# Tuning an antibody against a glutaredoxin, side chain by side chain

The surface this antibody covers surrounds a Cys-Pro-Tyr-Cys motif on its target, a glutaredoxin domain-containing protein from Dictyostelia. Beside the motif lie a loop with exposed backbone and a helix that begins with a cysteine and a pair of aspartates. All structures and binding effects here come from computation, not from experiment.

Target sequence: MDKVRALIRAHKLIIFSKTTCPYCIRVKNLFKQLGVNPFVFEIDVEGDSSIQPALYEISKSRTVPQVFINEKFIGGCDDTMSLNNKNQLVPLLKEAGLL

Starting antibody Fv: VH: EVQLLESGGGLVQPGGSLRLSCAASGFSFDDFSMSWVRQAPGKGLEWVSTINRNGDDTYDAESVKGRFTISRDNSKNTLYLQMNSLRAEDTAVYYCAKSPGGGDSFNEEENEPPWGQGTLVTVSS VL: QSALTQPRSVSGSPGQSVTISCTGTRSNIGGNDFVSWYQQHPGKAPKVIIYDASYRPSGVPDRFSGSKSGNTASLTISGLQAEDEADYYCSAHDGLKGLFGGGTKVTVL

A model of the two together, with the target as the first chain:
């Protein structure tokens, strides 16, 4: 709980991810294409069993990726792609000072 | 045990309407995108419509755009397809499917993409 | 028209290997790993045998394997058995847009 909230506060754009997840890779590639560099927390590398329960308590999602911008849960892969397709993602990144 | 159970199919005249339902159980329905897929008699598979987990974005195949509306009720674990202005070429078995695009579940067992058994829609005079 | 191209049919003798190709574009197959393969026996619903390009659901024999290179995905059936005779469909995604190939009939000689 405390570690996840601290990570979300410390990083204007954070992705909670697993290295083998194709949805996570797709989201990372989107941000790269937009010219931003997210902080990526790889749950499967870190080995901390408290991360997934804490993410669920915050986001109510049991999937990866989980994208947070300016401490706000944006969603997973499909949500992030949807925001981008509707031209709503870049404004959020600008509000956070990342573009 | 993951289950998707379609219902609401039947015989309808051209120009008529039907509403399909898909009851989901055994997985966290609100974590995944969901789709309707159809197969006309003797034909291949066709992707009809997809809805993201929140229900705020959708895609419809060109053949059904403006006529079919996909929706979901996450509190009831149910996916819907409202089919209006039905045509003979809409005759098919309609399948409910869990779709990629949402993410990988923390529970690996839920990442397999289940399909339902299908419900038959026949559009005929 | 189908956005994904599959051969209409392939055949092999029991014990041999067959490979089915599924060719799309950069926007669907080339750009991500959301490729699935479905097996369908006559009169039955389709069954997922490969998802995310190369992963097998539990209960699917390891003689089924998937791979992807560039804009082409491949399903290989090694040690072909009579029950593998079926129609096989590939699918891909471009965002929420789902796509199917036209299907490939596998015949066991």
């Amino acid at each position: 709980m405390d570690k996840v909230r601290a990570l979300i506060r410390a990083h204007k754009l954070i992705i909670f991810s697993k290295t083998t997840c194709p949805y996570c890779i797709r989201v990372k590639n989107l941000f790269k294409q937009l010219g931003v560099n997210p902080f990526v927390f790889e749950i499967d590398v870190e080995g901390d069993s408290s991360i997934q329960p804490a993410l669920y308590e915050i986001s109510k999602s049991r999937t990866v990726p989980q994208v947070f911008i300016n401490e706000k849960f944006i969603g997973g892969c499909d949500d992030t792609m949807s925001l981008n397709n509707k031209n709503q993602l870049v404004p959020l990144l600008k509000e956070a000072g990342l573009l | 045990e993951v289950q998707l159970l379609e219902s609401g199919g039947g015989l309808v005249q051209p120009g008529g309407s039907l509403r399909l339902s898909c009851a989901a159980s055994g997985f966290s329905f609100d974590d995944f995108s969901m789709s309707w897929v159809r197969q006309a008699p003797g034909k291949g598979l066709e992707w009809v419509s997809t809805i993201n987990r929140n229900g705020d974005d959708t895609y419809d195949a060109e053949s059904v755009k403006g006529r079919f509306t996909i929706s979901r009720d996450n509190s009831k674990n149910t996916l819907y397809l409202q089919m209006n202005s039905l045509r003979a070429e809409d005759t098919a078995v309609y399948y409910c499917a869990k779709s990629p695009g949402g993410g990988d579940s923390f529970n690996e067992e839920e990442n397999e993409p289940p399909w339902g058994q299908g419900t038959l829609v026949t559009v005929s005079s | 028209q189908s956005a994904l191209t599959q051969p209409r049919s392939v055949s092999g003798s029991p014990g041999q290997s067959v490979t089915i190709s599924c060719t799309g574009t950069r926007s669907n197959i080339g750009g991500n790993d959301f490729v699935s393969w479905y097996q369908q026996h006559p009169g039955k619903a389709p069954k997922v045998i490969i998802y995310d390009a190369s992963y097998r659901p539990s209960g699917v024999p390891d003689r089924f394997s998937g791979s992807k290179s560039g804009n082409t995905a491949s399903l290989t059936i090694s040690g072909l058995q009579a029950e593998d005779e079926a129609d096989y469909y590939c699918s891909a995604h471009d965002g929420l847009k789902g796509l199917f190939g036209g299907g490939t009939k596998v015949t066991v000689l």

Numbering runs sequentially along each chain. Antibody residues are tagged VH or VL, and untagged residues belong to the target.

At the start, CDR-H3 runs across the site, forming backbone hydrogen bonds with target R62, V64, C77 and D78. CDR-H1 meets R62, CDR-H2 reaches toward D79 and S82, and VL F34 rests on Y23 and R26. Each trial is compared with the baseline, the best design so far.

## Trial 1: VL Y55V + VL G95R

VL Y55V + VL G95R leaves predicted binding about the same. VL Y55, in CDR-L2, only grazes target T20, and valine makes no lasting contact. In CDR-L3, VL G95 brushes R26, whereas the long arginine packs against M81 and N85. VH R53 also gains packing on D79. These contacts bring no net benefit, and neither change is kept.

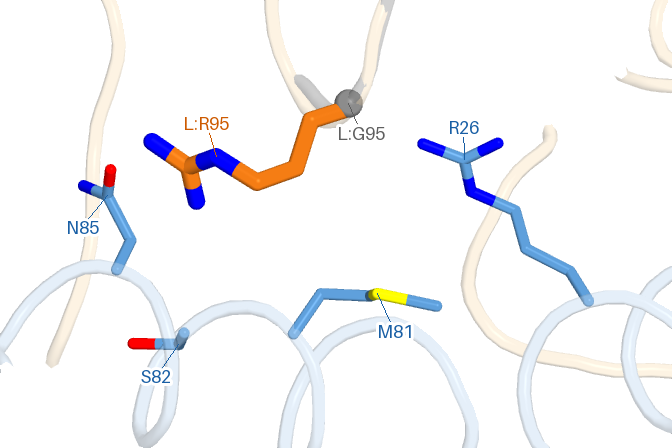
VL G95R near target R26, M81, S82 and N85, with the old side chain gray, the new one orange and target residues blue. Only one of the repeated predictions is pictured each time, with dashes for its possible hydrogen bonds; the text follows the consensus of the predictions, so the two can differ.

## Trial 2: VL L96Y

VL L96Y performs on a par with the baseline in silico. Neither leucine nor tyrosine at this CDR-L3 position holds a contact with the target, so the ring probably has nothing to work with. Leucine stays.

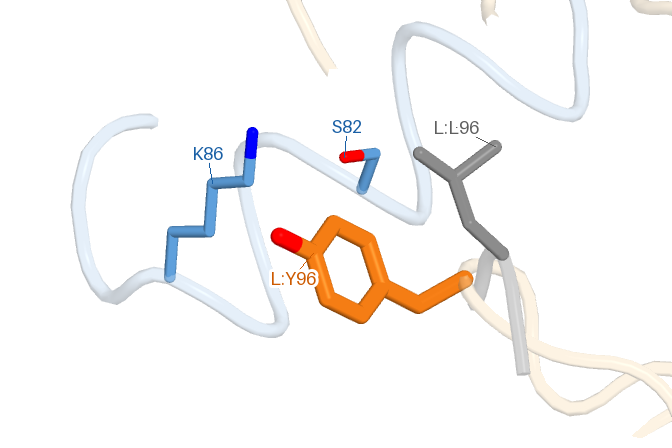
VL L96Y near target S82 and K86, with the old binder laid onto the new pose.

## Trial 3: VH G102W

VH G102W is predicted to diminish binding. The CDR-H3 glycine forms a backbone-to-backbone hydrogen bond with target C77. With tryptophan, the antibody cannot be placed reliably, so its contacts are unknown. A broad, rigid ring may be hard to fit where the backbones run so close, and the change is dropped.

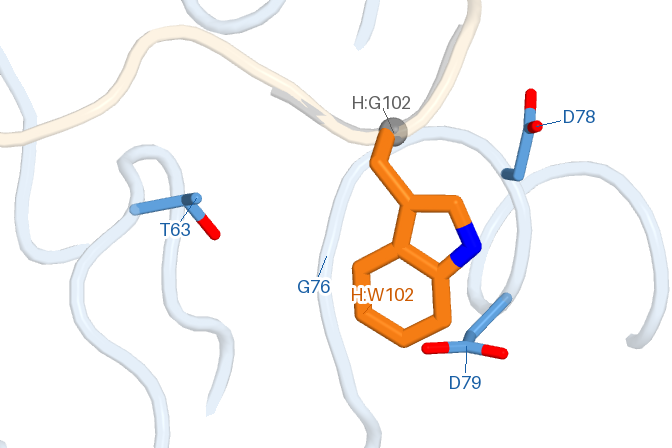
VH G102W with target T63, G76, D78 and D79.

## Trial 4: VH F106K

With VH F106K, the antibody is predicted to bind far more weakly. This CDR-H3 phenylalanine nestles among target Q52, L55, R62, T63 and V64 while its backbone bonds to that of R62. The lysine variant yields no trustworthy pose. It likely gives up the ring's nonpolar packing and brings a positive charge near R62, so phenylalanine remains.

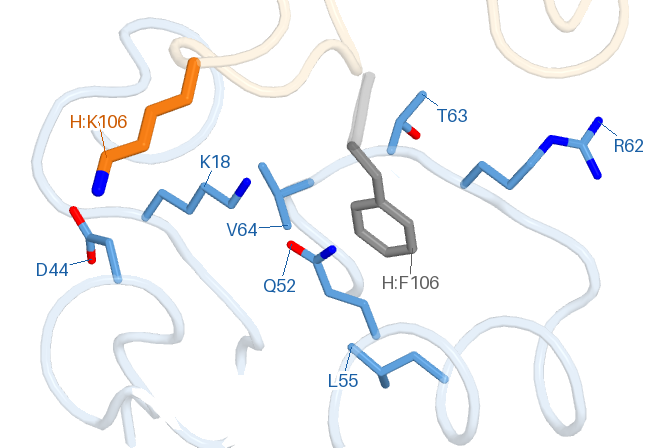
VH F106K laid onto the earlier design's pose, among target K18, Q52, L55, R62, T63 and V64.

## Trial 5: VH G102Y

VH G102Y underperforms in silico. As with tryptophan, the pose is too uncertain to tell whether the backbone bond to target C77 survives. The two results suggest that aromatic bulk suits this spot poorly, even with a polar hydroxyl attached. The baseline is unchanged.

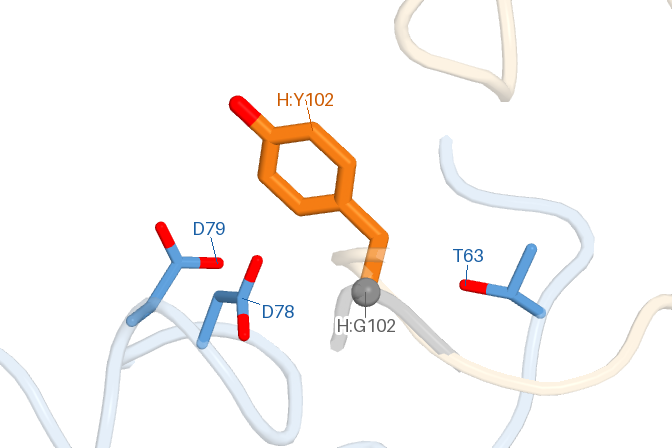
VH G102Y beside target T63, D78 and D79.

## Trial 6: VH R53H

VH R53H is predicted to boost binding. The CDR-H2 arginine hydrogen-bonds to target S61 and T63 and forms a salt bridge with D79. Histidine concentrates on D79, hydrogen-bonding to it and packing against it. Hydrogen bonds from VH S33 to D78 and from VH D57 to S82 also disappear.

The compact ring may fit D79 better than a long, flexible arginine does, though the contacts alone do not explain the gain. This design becomes the baseline.

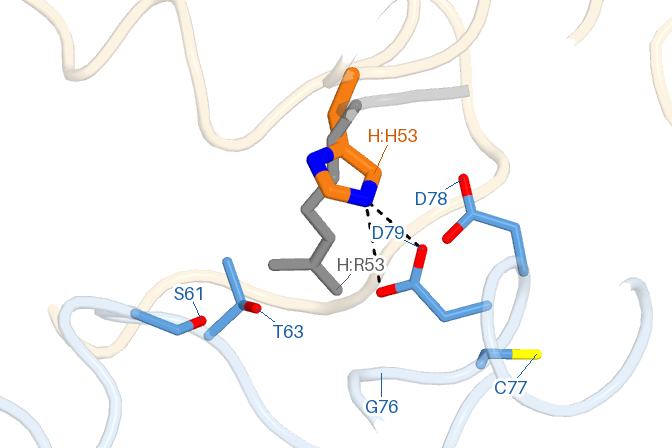
VH R53H with target S61, T63, D78 and D79.

## Trial 7: VH D31N + VH G102A

The pair VH D31N + VH G102A is predicted to bind more weakly. In CDR-H1, asparagine packs on target T63 just as aspartate does. Alanine keeps the backbone bond to C77 and adds one to D78, while VL D52 gains packing on P22.

Nothing in these contacts accounts for the decline. The cost could be the lost negative charge near R62 or the loss of glycine's flexibility, but the trial cannot separate them. Both changes are set aside.

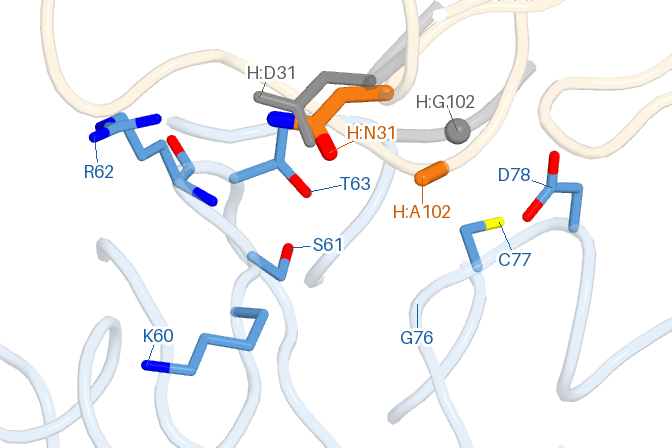
VH G102A and VH D31N with target S61, R62, T63, G76, C77 and D78.

## Trial 8: VH S28W + VL D33I

Predicted binding holds steady with VH S28W + VL D33I. In CDR-H1, tryptophan lies against target R62, which serine only skims. In CDR-L1, a faint contact with P22 gives way to a hydrogen bond from the isoleucine's backbone to R26.

Elsewhere, VH S33 regains its bond to D78, VH D57 forms a salt bridge with K86 and VL N32 packs on M81, but VH P100 leaves Y23. A busier interface need not be a better one, and the baseline stands.

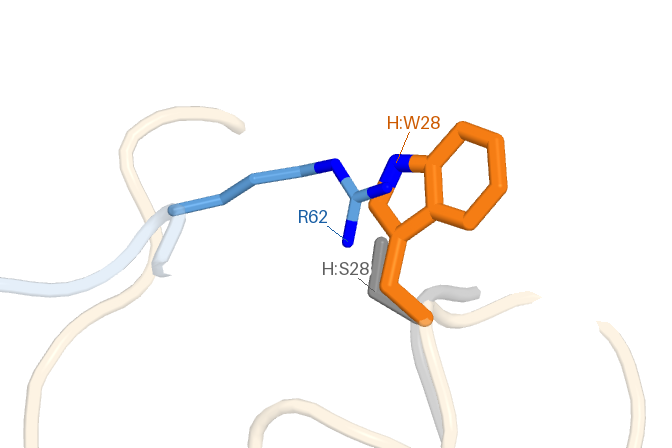
VH S28W next to target R62.

## Trial 9: VH D104L

VH D104L underperforms badly in silico. The CDR-H3 aspartate packs on target C21 and Y23 of the motif, and its backbone pairs with V64. No dependable pose emerges for leucine. Its branched shape may sit poorly here, which would make added hydrophobicity insufficient on its own. The change is not kept.

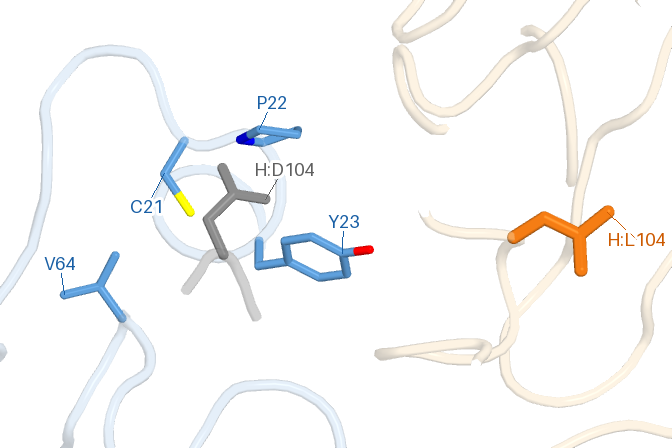
VH D104L laid onto the earlier design's pose, beside target C21, P22, Y23 and V64.

## Trial 10: VH G101K

VH G101K is predicted to diminish binding. This CDR-H3 glycine bonds backbone to backbone with target D78. Lysine might seem a natural partner for that aspartate, but the variant's placement is uncertain. The close backbone approach may leave little room for a side chain, and glycine stays.

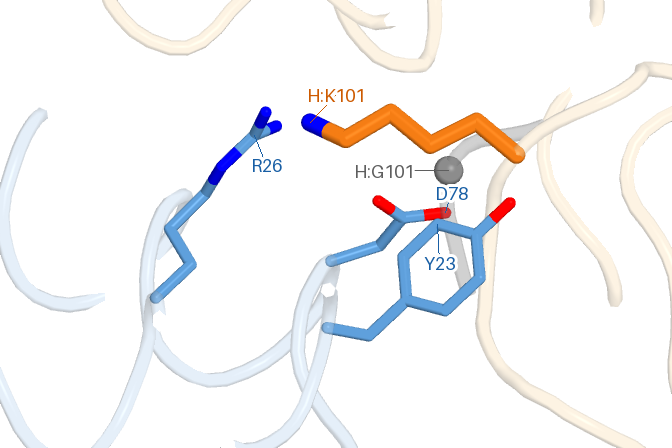
VH G101K with target Y23, R26 and D78.

## Trial 11: VH D104W

VH D104W outperforms the baseline in silico. Tryptophan preserves the backbone bond to target V64 and the packing on C21 and Y23, then extends over T20 and P22. VL D52 now hydrogen-bonds to Y23 and packs against it, and the backbone of VL G31 bonds to R26.

The broad, flat indole probably covers the motif in a way that neither aspartate nor leucine can. It joins VH R53H in the baseline.

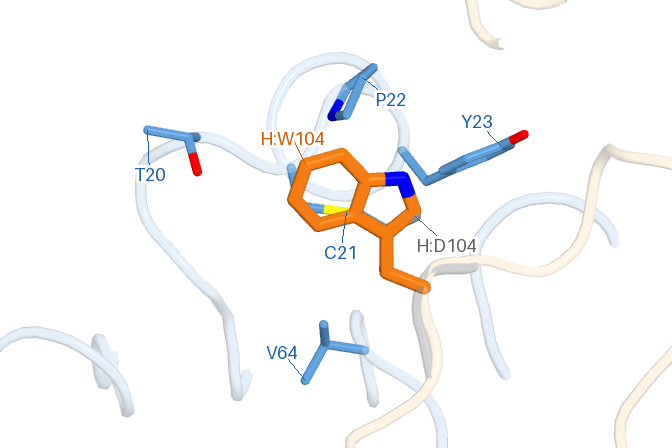
VH D104W against target T20, C21, P22, Y23 and V64.

## Trial 12: VH G101D

A steep fall in predicted binding follows VH G101D. Glycine's backbone bond to target D78 is at stake again, and the aspartate variant has no well-defined pose. Repulsion from D78 could contribute, but lysine also fares poorly, which points to crowding more than charge. The change is discarded.

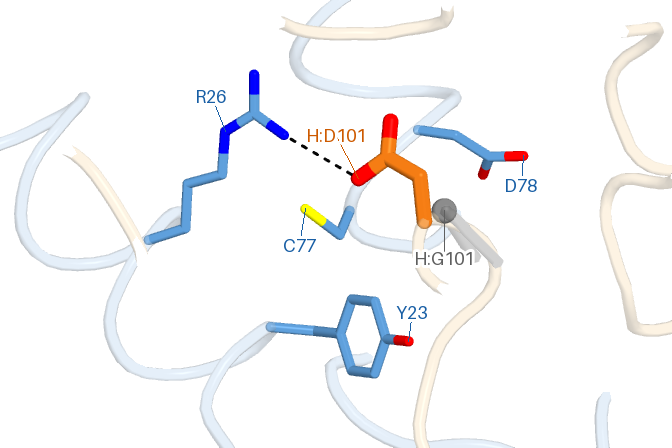
VH G101D near target Y23, R26, C77 and D78.

## Trial 13: VH G101P

VH G101P is predicted to bind much more weakly. Proline packs on target D78 but loses the backbone bond, consistent with its lack of an amide hydrogen. The neighboring bond from VH G102 to C77 goes too. VH W104 gains packing on V64 but slips off T20, and VL D52 stops packing on Y23. The rigid ring appears to disturb the loop beyond its own position, so glycine is retained.

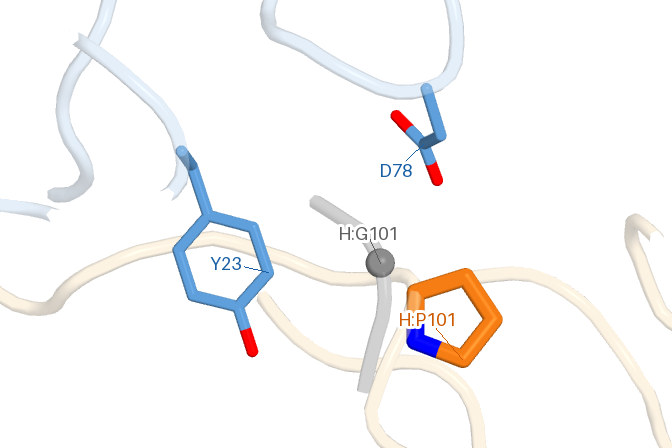
VH G101P beside target Y23 and D78.

## Trial 14: VH G101K

Tried on the baseline that now carries VH W104, VH G101K underperforms by a wide margin in silico. This time the contacts can be read: lysine hardly reaches target D78, and the backbone bonds to both D78 and C77 are gone. VH F32 also leaves T63, while VL D33 gains packing on P22. The result supports the idea that a side chain here pries the backbones apart. The baseline keeps its glycine.

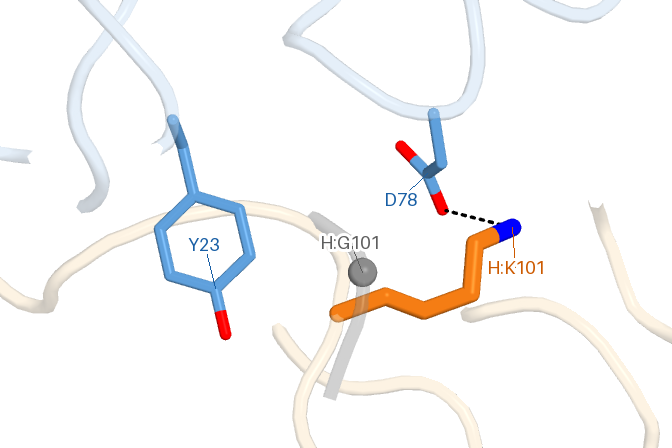
VH G101K with target Y23 and D78.

## Trial 15: VH D57N + VH G102K

Together, VH D57N + VH G102K are predicted to bind more tightly. In CDR-H2, the aspartate has no stable target contact, whereas asparagine hydrogen-bonds to S82. Lysine keeps the backbone bond to C77, packs along T63 and G76, and hydrogen-bonds to S61. The gain comes despite lost contacts between VH D31 and the R62 backbone, VH F32 and T63, and VL G31 and R26.

A slender, flexible lysine may thread through where aromatic rings do not, and both changes make the antibody less negative near target D78 and D79. Neither is tested alone, so the credit belongs to the pair, and both enter the baseline.

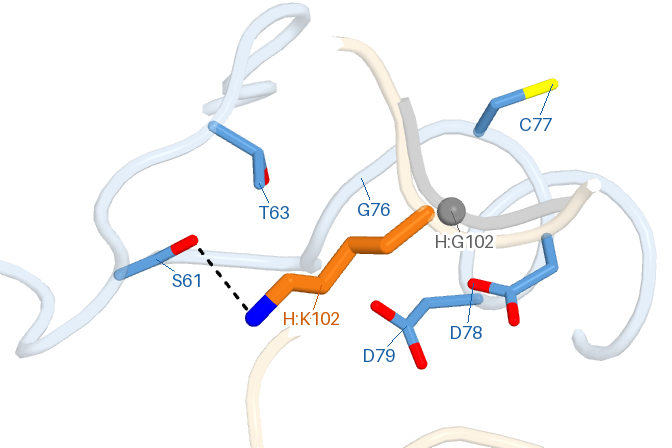
VH G102K among target S61, T63, G76, C77, D78 and D79.

## Trial 16: VH W104F

VH W104F is predicted to diminish binding sharply. Phenylalanine retains the backbone bond to target V64 and the packing on C21, P22 and Y23, but no longer reaches T20. The indole's larger surface probably matters, although so modest a difference in contacts does not fully explain so large a drop. Tryptophan stays.

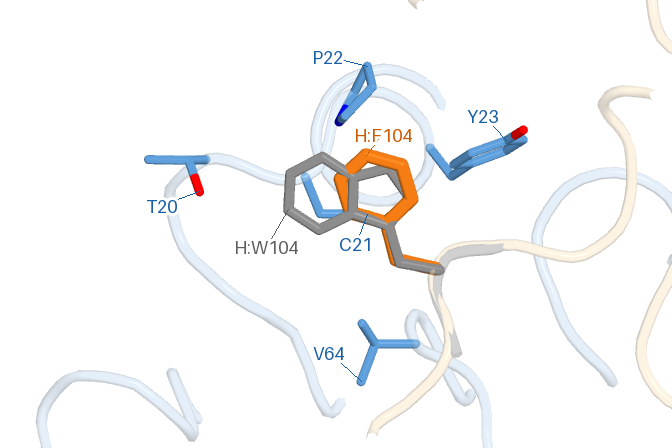
VH W104F against target T20, C21, P22, Y23 and V64.

## Trial 17: VL D94V

The VL D94V variant underperforms in silico. In CDR-L3, the aspartate's backbone hydrogen-bonds to target R26, while valine has no persistent contact. VH K102 also loses its packing on T63. Since the lost bond involves the backbone, aspartate may help indirectly, by shaping the loop or offering a negative charge near R26. The change is not adopted.

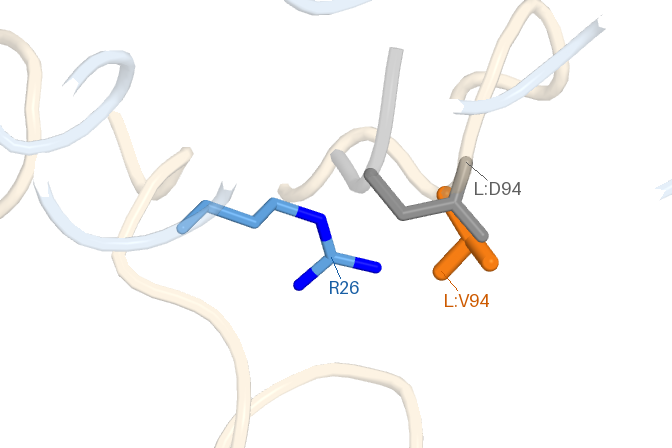
VL D94V near target R26.

## What this target wants from a binder

The best design carries VH R53H + VH D57N + VH G102K + VH D104W. It far outperforms the starting antibody in silico, and its interface is modelled with confidence.

Final sequence: VH: EVQLLESGGGLVQPGGSLRLSCAASGFSFDDFSMSWVRQAPGKGLEWVSTINHNGDNTYDAESVKGRFTISRDNSKNTLYLQMNSLRAEDTAVYYCAKSPGKGWSFNEEENEPPWGQGTLVTVSS VL: QSALTQPRSVSGSPGQSVTISCTGTRSNIGGNDFVSWYQQHPGKAPKVIIYDASYRPSGVPDRFSGSKSGNTASLTISGLQAEDEADYYCSAHDGLKGLFGGGTKVTVL

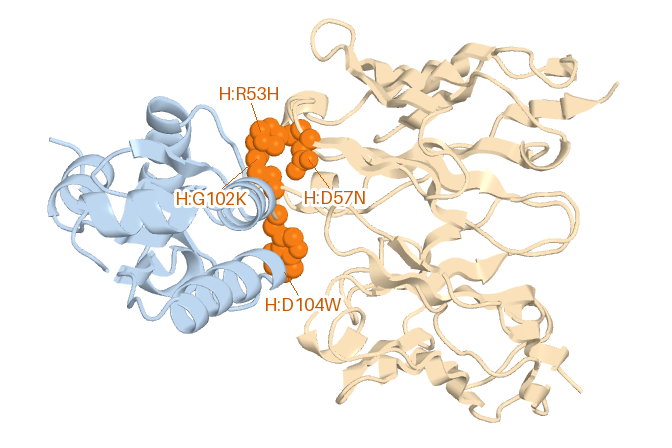
The whole final complex, with the target pale blue, the binder pale orange and side chains that differ from the start as orange spheres.

The predictions favor a CDR-H3 that pairs its backbone with target R62, V64, C77 and D78. They call for glycine at VH 101, tryptophan at VH 104 to cover T20 through Y23, and phenylalanine at VH 106 to pack by L55 and V64.

Around that core, they favor histidine at VH 53 against D79, and the combination of asparagine at VH 57 by S82 with a flexible lysine at VH 102 reaching S61. The best design also keeps VH D31 in a salt bridge with R62, VL F34 on P22, Y23 and R26, and VL D94 beside R26.

The predictions argue against charged side chains or proline at VH 101, aromatic rings at VH 102, leucine or phenylalanine at VH 104, lysine at VH 106 and valine at VL 94. The bulkier side chains tried at VH 28, VL 95 and VL 96 bring no predicted advantage.